Client: A leucine sits on a helix of this Sphingomonas phosphohydrolase, with two arginines close by. How does my nanobody meet it?

The target: MTEPSYDACIVDAELRARAAYAAPDRHYHDERHLEDCLRELDWVHGLGGGETRLLKWAILWHDAVYEPGRADNEDKSAELAMMELERCGIAAADAAEVARLIRLTADHRAEDGDRLGQLLVSIDLAILGADPSRYADYVAAVRKEYAAVDDDGWKNGRTRVLRQLLDADAIYPHPEFRSRLERQARANIQAELAALEA

The starting nanobody: QVQLQESGGGLVQPGGSLRLSCAASGFTFGIIVMSWVRQAPGEGREWVSAIILRSGFKYYADSVKGRFTIARDNVKNTLYLLMDSLKSDDTAVYYCARFDLTPGTGTVKYIWGQGTQVTVSS

This is the structural model for those sequences.
Amino acid sequence: MTEPSYDACIVDAELRARAAYAAPDRHYHDERHLEDCLRELDWVHGLGGGETRLLKWAILWHDAVYEPGRADNEDKSAELAMMELERCGIAAADAAEVARLIRLTADHRAEDGDRLGQLLVSIDLAILGADPSRYADYVAAVRKEYAAVDDDGWKNGRTRVLRQLLDADAIYPHPEFRSRLERQARANIQAELAALEA
Amino acid sequence: QVQLQESGGGLVQPGGSLRLSCAASGFTFGIIVMSWVRQAPGEGREWVSAIILRSGFKYYADSVKGRFTIARDNVKNTLYLLMDSLKSDDTAVYYCARFDLTPGTGTVKYIWGQGTQVTVSS
């Protein structure tokens, strides 16, 4: 038995994506992150079945390729998703939409009217608006992933990322996520910036 | 070379229970996912359940959720499928499968067992 059936192909591909998050060097970008994102998707109302599938696949693959500090993680993850989905017979337009959505997680920007993009970006960033203890756990986990970067490099890079988030008119492009999470996310980021500058 | 051997299949009445075992031998590196897959006569293969060994995360097909449980014994290097509330539609050959993922490369090795027959009939 060397070839999976069509149905088995997609399930195997999804399991391969999940397995990538089980790597021992993943402390934040792990299976818990996937579960949290999928839980956020479950909360979203007004999605058709096809849209839900595209967002699920985008969530599963968006950090499947992840090497801290690489500029092309999202591009590589998008390429992997498109290749795996097309190999399993998913229409090229759907695979391309998943890849497009994943690439938005590089800068976390989505255009007005891009509802799926706004949802994926907001889901990926939901951790920023968590309660302060959960936010602190997230920060510590990401610091561990960047263990090869010395403290000065970490401080400089982390400050830049946090500043870019604060400089945006809105952290969450999706209005419902913004209404729920924006205030707490800004408070968390400002508290972290103050700690980094001390 | 990793080899997989299933056991525990048999004939059972509807509503009954069975426990399938999958003994693994050999050694590999990487992230290991173990799965149960079944094939009914004249049908394609249907994925049943999987576990990611390092994290312990478990996944189930909708058709078996709530009735089947995947479990592992790390000491004996054995995977189990506990099947409760069996229905005639569960009749199939059940295969244990394993794939190893090398982090960062996407390289996957698939290893399949020989299968064990489960028959649910009055």

Consultant: With each chain numbered sequentially, that is target Leu15, near Arg16 and Arg18. The binder surrounds it with Trp47, Ala50, Tyr59 and Phe99. All structures and outcomes here come from comparing computed models of the interface, not from measurement.

Client: The first trial is V33T. In CDR1, binder Val33 only grazes target Ala19.

Consultant: Predicted affinity decreases sharply, and the nanobody has no reliable placement. Threonine is about valine's size, so its hydroxyl may be unwelcome in a nonpolar spot.

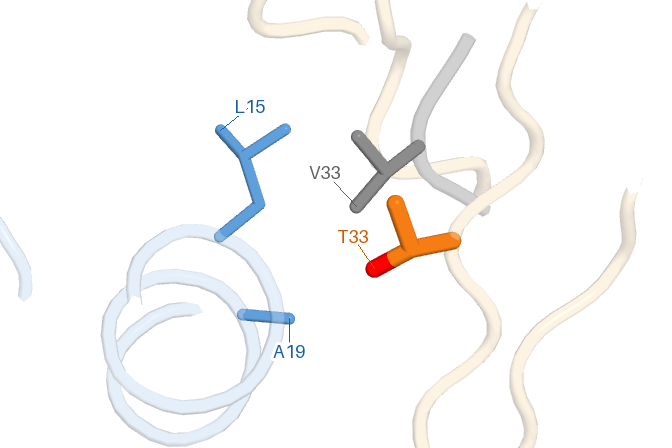
V33T near target Leu15 and Ala19, with the old side chain gray, the new one orange and target residues blue. Each close-up shows one of several predicted models, with close polar atoms joined by dashes; some don't hold up in repeat predictions, and the text doesn't count them.

Client: What about R54L in CDR2? Binder Arg54 hydrogen-bonds to the backbone of target Ala22 and rests against Pro24.

Consultant: Predicted binding is weaker. Leucine merely brushes Ala22, and its side chain cannot donate a hydrogen bond, which probably explains the loss.

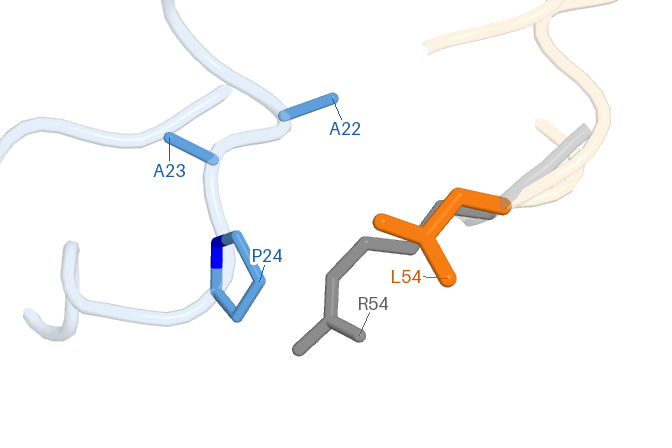
R54L beside target Ala22, Ala23 and Pro24.

Client: And F57Y with K58I, also in CDR2? Binder Phe57 lies against target Glu31 and Glu35, while Lys58 has no lasting contact.

Consultant: The modelled interface improves, making this the baseline. Tyr57 lies against target Arg18, and Ile58 stays clear of the target. Binder Tyr59 trades Arg18 for target Val11, binder Trp47 gains target Ala8 and Asp12, and binder Tyr110 loses its hydrogen bond to target Arg16. The nanobody seems to settle differently, though neither mutation can be credited alone.

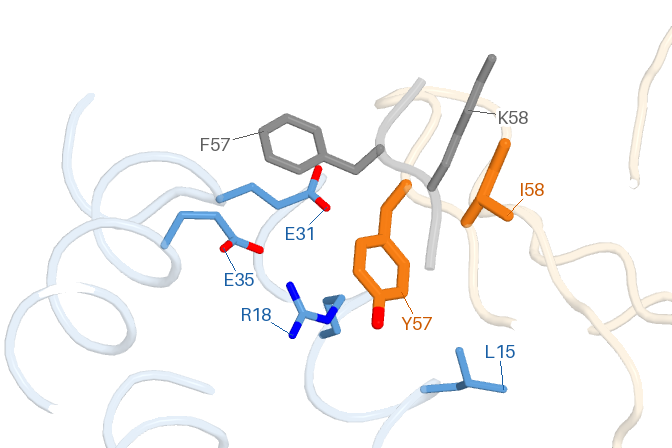
F57Y and K58I with target Leu15, Arg18, Glu31 and Glu35.

Client: In CDR3, binder Phe99 leans on target Arg16. What does F99P do?

Consultant: That design is far less likely to bind, by the model. Pro99 makes no stable contact, and binder Leu101 loses target Ala20. Proline probably lacks the reach and may distort the loop.

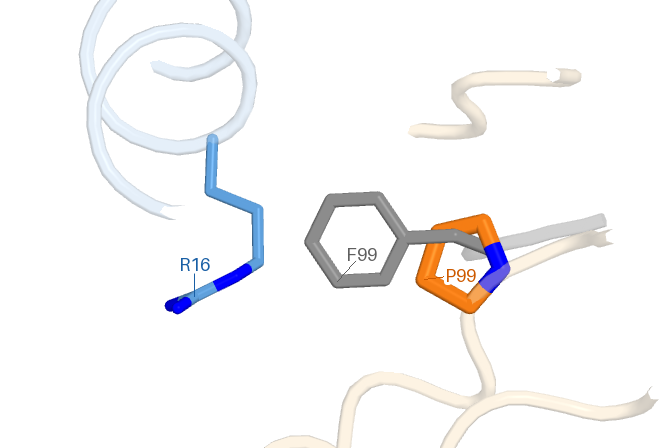
F99P near target Arg16.

Client: How about V33I with Y110H? Binder Val33 skims target Ala19, and Tyr110 in CDR3 now touches and hydrogen-bonds to target Asp12.

Consultant: The pair is predicted to diminish binding. Ile33 reaches target Leu15, Arg16 and Ala19, but His110 loses hold of the target, and binder Ile31 leaves target Ala22. Losing the Asp12 bond may outweigh the added packing, or isoleucine may crowd the helix.

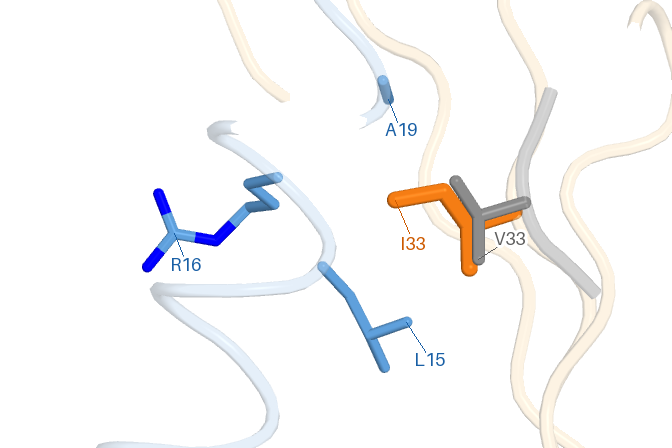
V33I among target Leu15, Arg16 and Ala19.

Client: R54Y returns to the binder arginine that bonds to target Ala22's backbone and touches Pro24. What happens?

Consultant: Predicted affinity decreases. Tyrosine lies against both residues without making the hydrogen bond. As with leucine, nonpolar contact seems a poor substitute for what arginine offers at the helix's end.

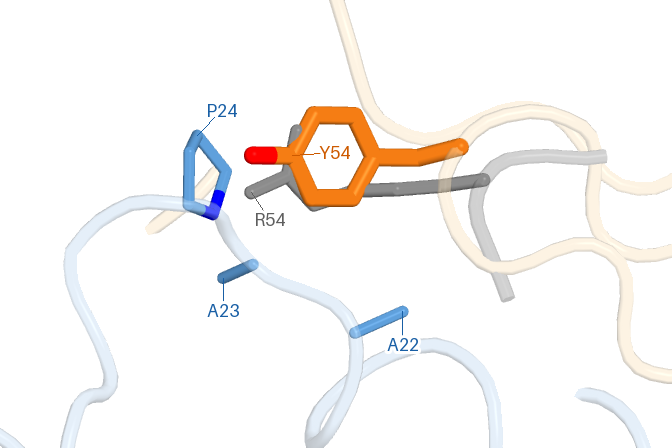
R54Y beside target Ala22, Ala23 and Pro24.

Client: Next, Y57L with L101Y. Binder Tyr57 contacts target Arg18, and Leu101 in CDR3 covers target Ala19 and Ala20.

Consultant: The modelled interface deteriorates severely, leaving no dependable pose from which to read contacts. Leucine may miss the ring's fit against Arg18, or tyrosine may be too bulky over the alanines; the trial cannot separate them.

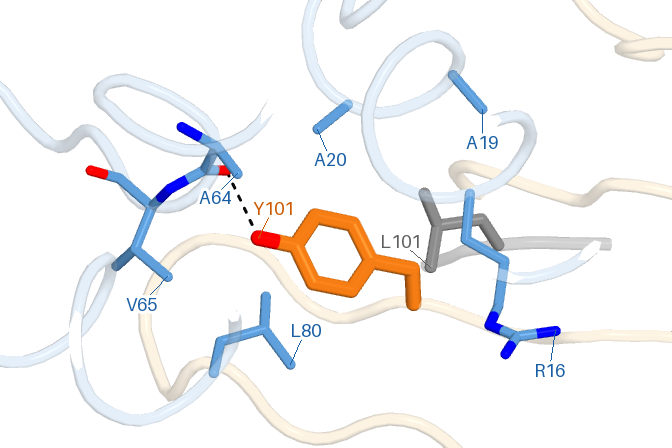
L101Y with target Arg16, Ala19, Ala20 and other nearby residues.

Client: What of I52L? In CDR2, binder Ile52 sits against target Arg18 and Ala19.

Consultant: The model makes this one less likely to bind. Leucine keeps Arg18 but loses Ala19. The two side chains are the same size, so where they branch probably matters.

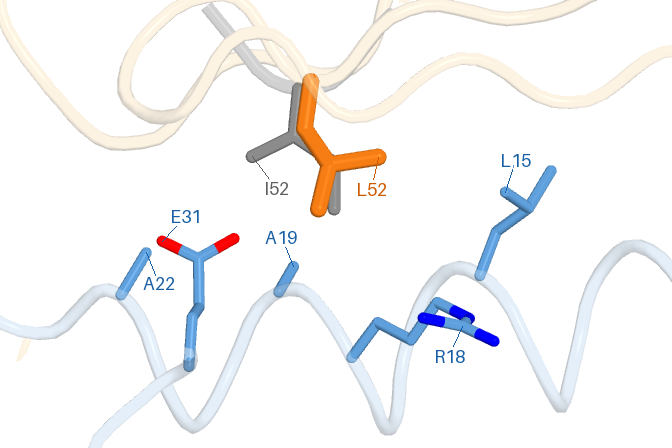
I52L amid target Leu15, Arg18, Ala19, Ala22 and Glu31.

Client: And I31P in CDR1, where binder Ile31 spans target Ala19, Ala22 and Ala23?

Consultant: It is predicted to diminish binding. Proline retains Ala19 and Ala23 but gives up Ala22, which binder Arg54 now presses against. Its compact ring may cover this alanine patch less well, or constrain the loop.

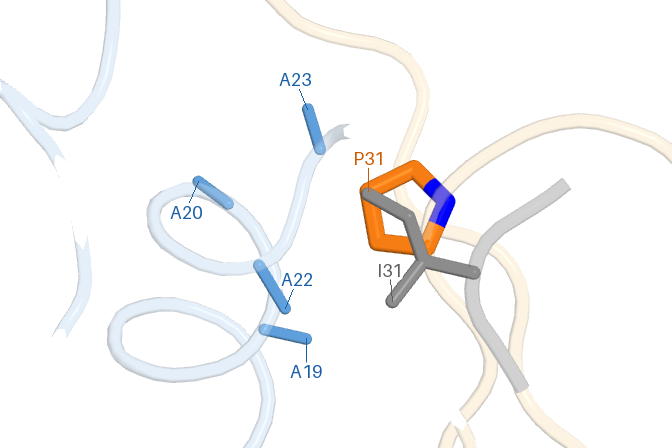
I31P facing target Ala19, Ala20, Ala22 and Ala23.

Client: Binder Val108, in CDR3, has only a glancing contact with target Arg16. How does V108N fare?

Consultant: Predicted affinity increases, and Asn108 joins the baseline. It has no persistent target contact, so the contacts don't explain the gain. A polar side chain may simply suit this loop position better.

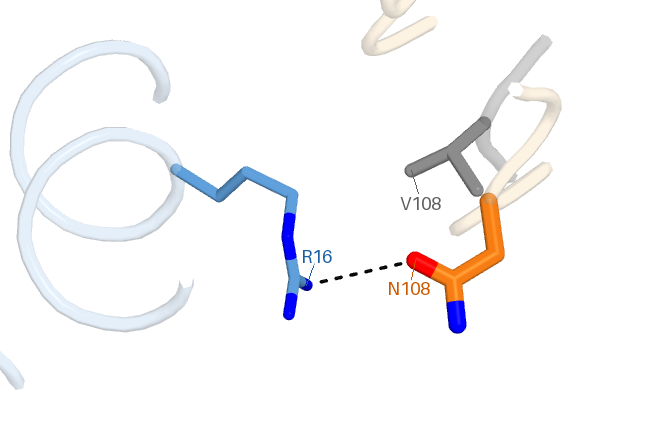
V108N near target Arg16.

Client: What about Y57R, replacing the binder tyrosine that rests on target Arg18?

Consultant: Predicted binding is much weaker. Arg57 contacts target Glu31 and Glu35, forming a salt bridge with Glu31. Meanwhile binder Tyr59 moves from target Val11 back to Arg18, and binder Trp47 loses target Ala8 and Asp12. Much of the earlier rearrangement is undone, which suggests that the overall seating matters more than a salt bridge.

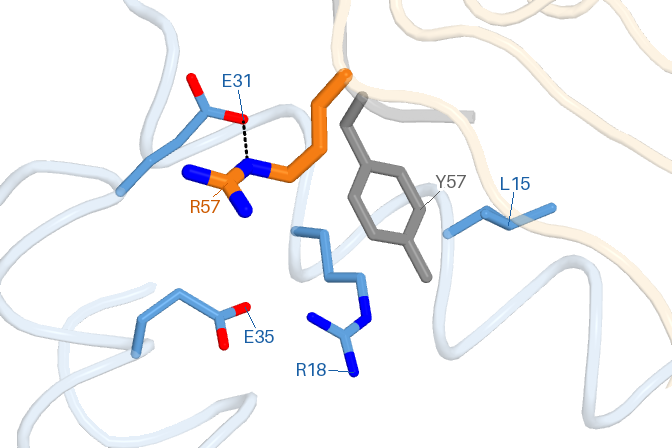
Y57R with target Leu15, Arg18, Glu31 and Glu35.

Client: Then V33Y with L101F? Binder Val33 lightly touches target Leu15 and Ala19, and binder Leu101 covers target Ala19 and Ala20.

Consultant: The modelled interface deteriorates. Tyr33 hydrogen-bonds to target Asp12 and meets Leu15 and Arg16, while Phe101 keeps only Ala20. Either ring could be too large for a close fit, despite the added contacts.

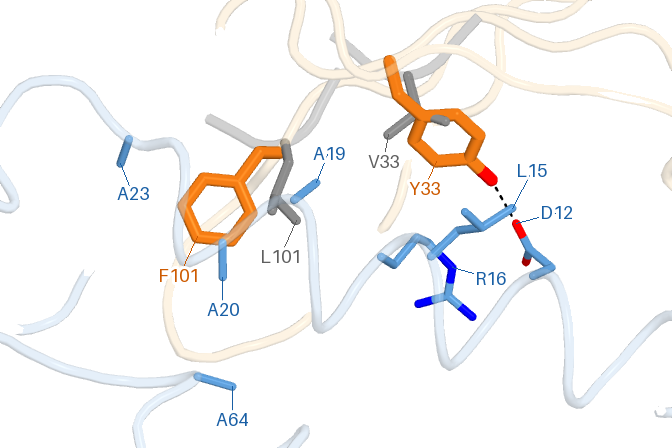
V33Y and L101F around target Asp12, Leu15, Arg16, Ala19 and Ala20.

Client: How about F29S with F99L? Binder Phe29, in CDR1, has no regular target partner, and Phe99 leans on target Arg16.

Consultant: Together they are predicted to boost binding, and both enter the baseline. Leu99 still meets Arg16, which gains a hydrogen bond from the backbone of binder Asn108. Binder Tyr59 loses target Leu15, and binder Leu101 loses target Ala19 and Ala20. The smaller leucine may let CDR3 close around Arg16, but Ser29 could contribute indirectly.

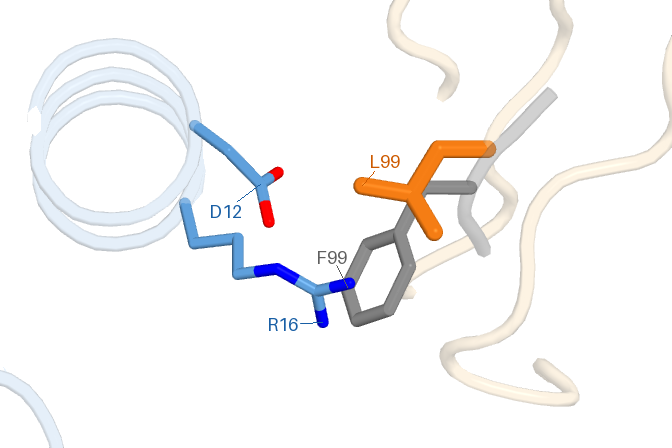
F99L beside target Asp12 and Arg16.

Client: What happens with N108V and Y110R? Binder Asn108 makes that backbone bond to target Arg16, and Tyr110 touches and hydrogen-bonds to target Asp12.

Consultant: Predicted affinity decreases. Val108 rests on Arg16 without the bond, and Arg110 forms a salt bridge with Asp12 but comes close to the positive Arg16. Binder Arg54, Tyr57 and Leu101 lose packing against target Ala22, Leu15 and Arg16, respectively. Charge repulsion is plausible, though valine already fares worse than asparagine at 108 on its own.

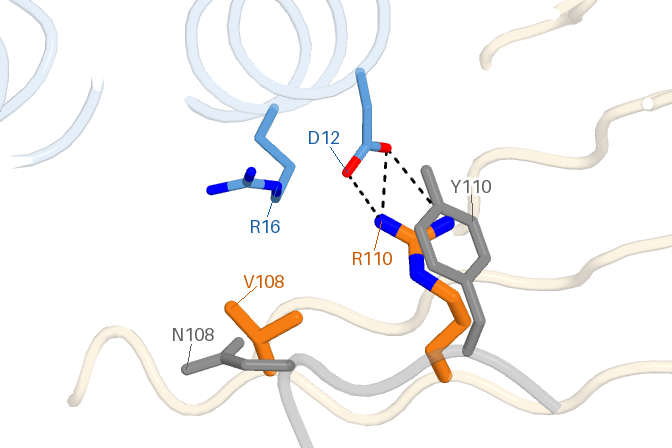
Y110R and N108V with target Asp12 and Arg16.

Client: And I31L with I52V? Binder Ile31 now touches target Ala19 and Ala23, and binder Ile52 touches target Arg18 and Ala19.

Consultant: By the model, the result is less likely to bind. Leu31 shifts to Ala22 and Ala23, and Val52 loses Arg18, although binder Leu101 regains Ala19. Isoleucine's shape may fit better at either position, or both.

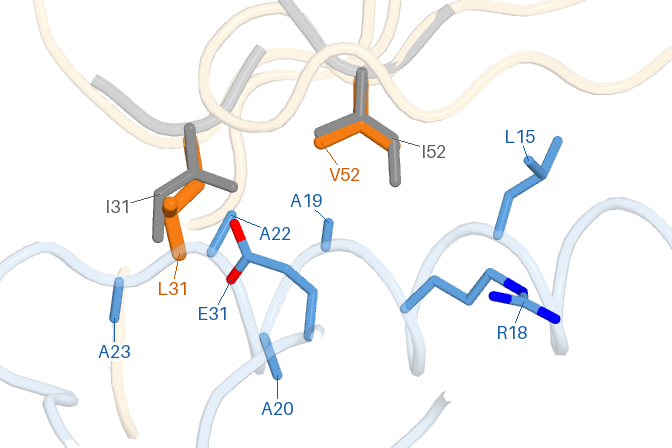
I31L and I52V along target Arg18, Ala19, Ala22 and Ala23.

Client: Which design comes out best overall?

Consultant: The baseline carrying F29S, F57Y, K58I, F99L and V108N. Its predicted binding is far stronger than the starting nanobody's, and its interface is modelled with confidence.

Its sequence: QVQLQESGGGLVQPGGSLRLSCAASGFTSGIIVMSWVRQAPGEGREWVSAIILRSGYIYYADSVKGRFTIARDNVKNTLYLLMDSLKSDDTAVYYCARLDLTPGTGTNKYIWGQGTQVTVSS

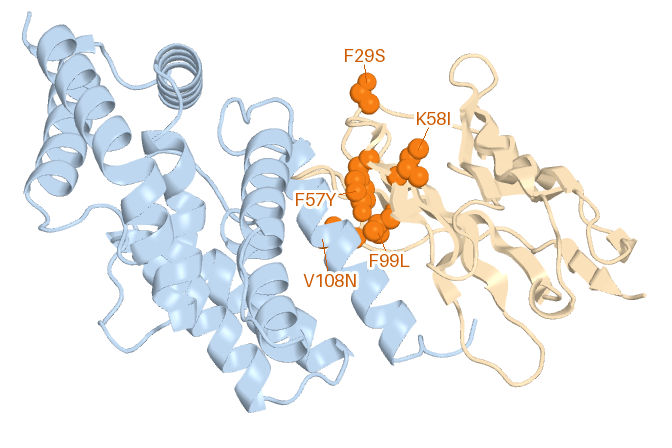
The final complex, with the target pale blue, the binder pale orange and side chains that differ from the start as orange spheres.

Client: So what does this target want from a binder?

Consultant: The predictions favor closely fitted nonpolar side chains along the helix: isoleucine at binder 31 and 52, around target Ala19, and valine at binder 33. In CDR2 they favor Arg54 against target Ala22 and Pro24, and Tyr57, which in the final model touches target Leu15 and hydrogen-bonds to Arg18. In CDR3, Leu99, Leu101 and the Asn108 backbone gather around target Arg16, while the neutral Tyr110 hydrogen-bonds to target Asp12.

Other binder positions contribute contacts but are never varied, so their preferences are unknown. Trp47, Ala50 and Tyr59 cover the target helix from Ala8 to Leu15, and binder Ser55 hydrogen-bonds to target Glu31. Framework Gln39, Arg45 and Trp112 meet the target's N-terminus.

The predictions disfavor proline at binder 31 or 99, threonine at 33, leucine at 52, leucine or tyrosine at 54, and arginine at 57. Larger side chains at 33 and 101 also look unfavorable, though that evidence comes only from paired mutations. Above all, the models favor preserving the fit along the helix over adding a salt bridge or extra contact that disturbs it.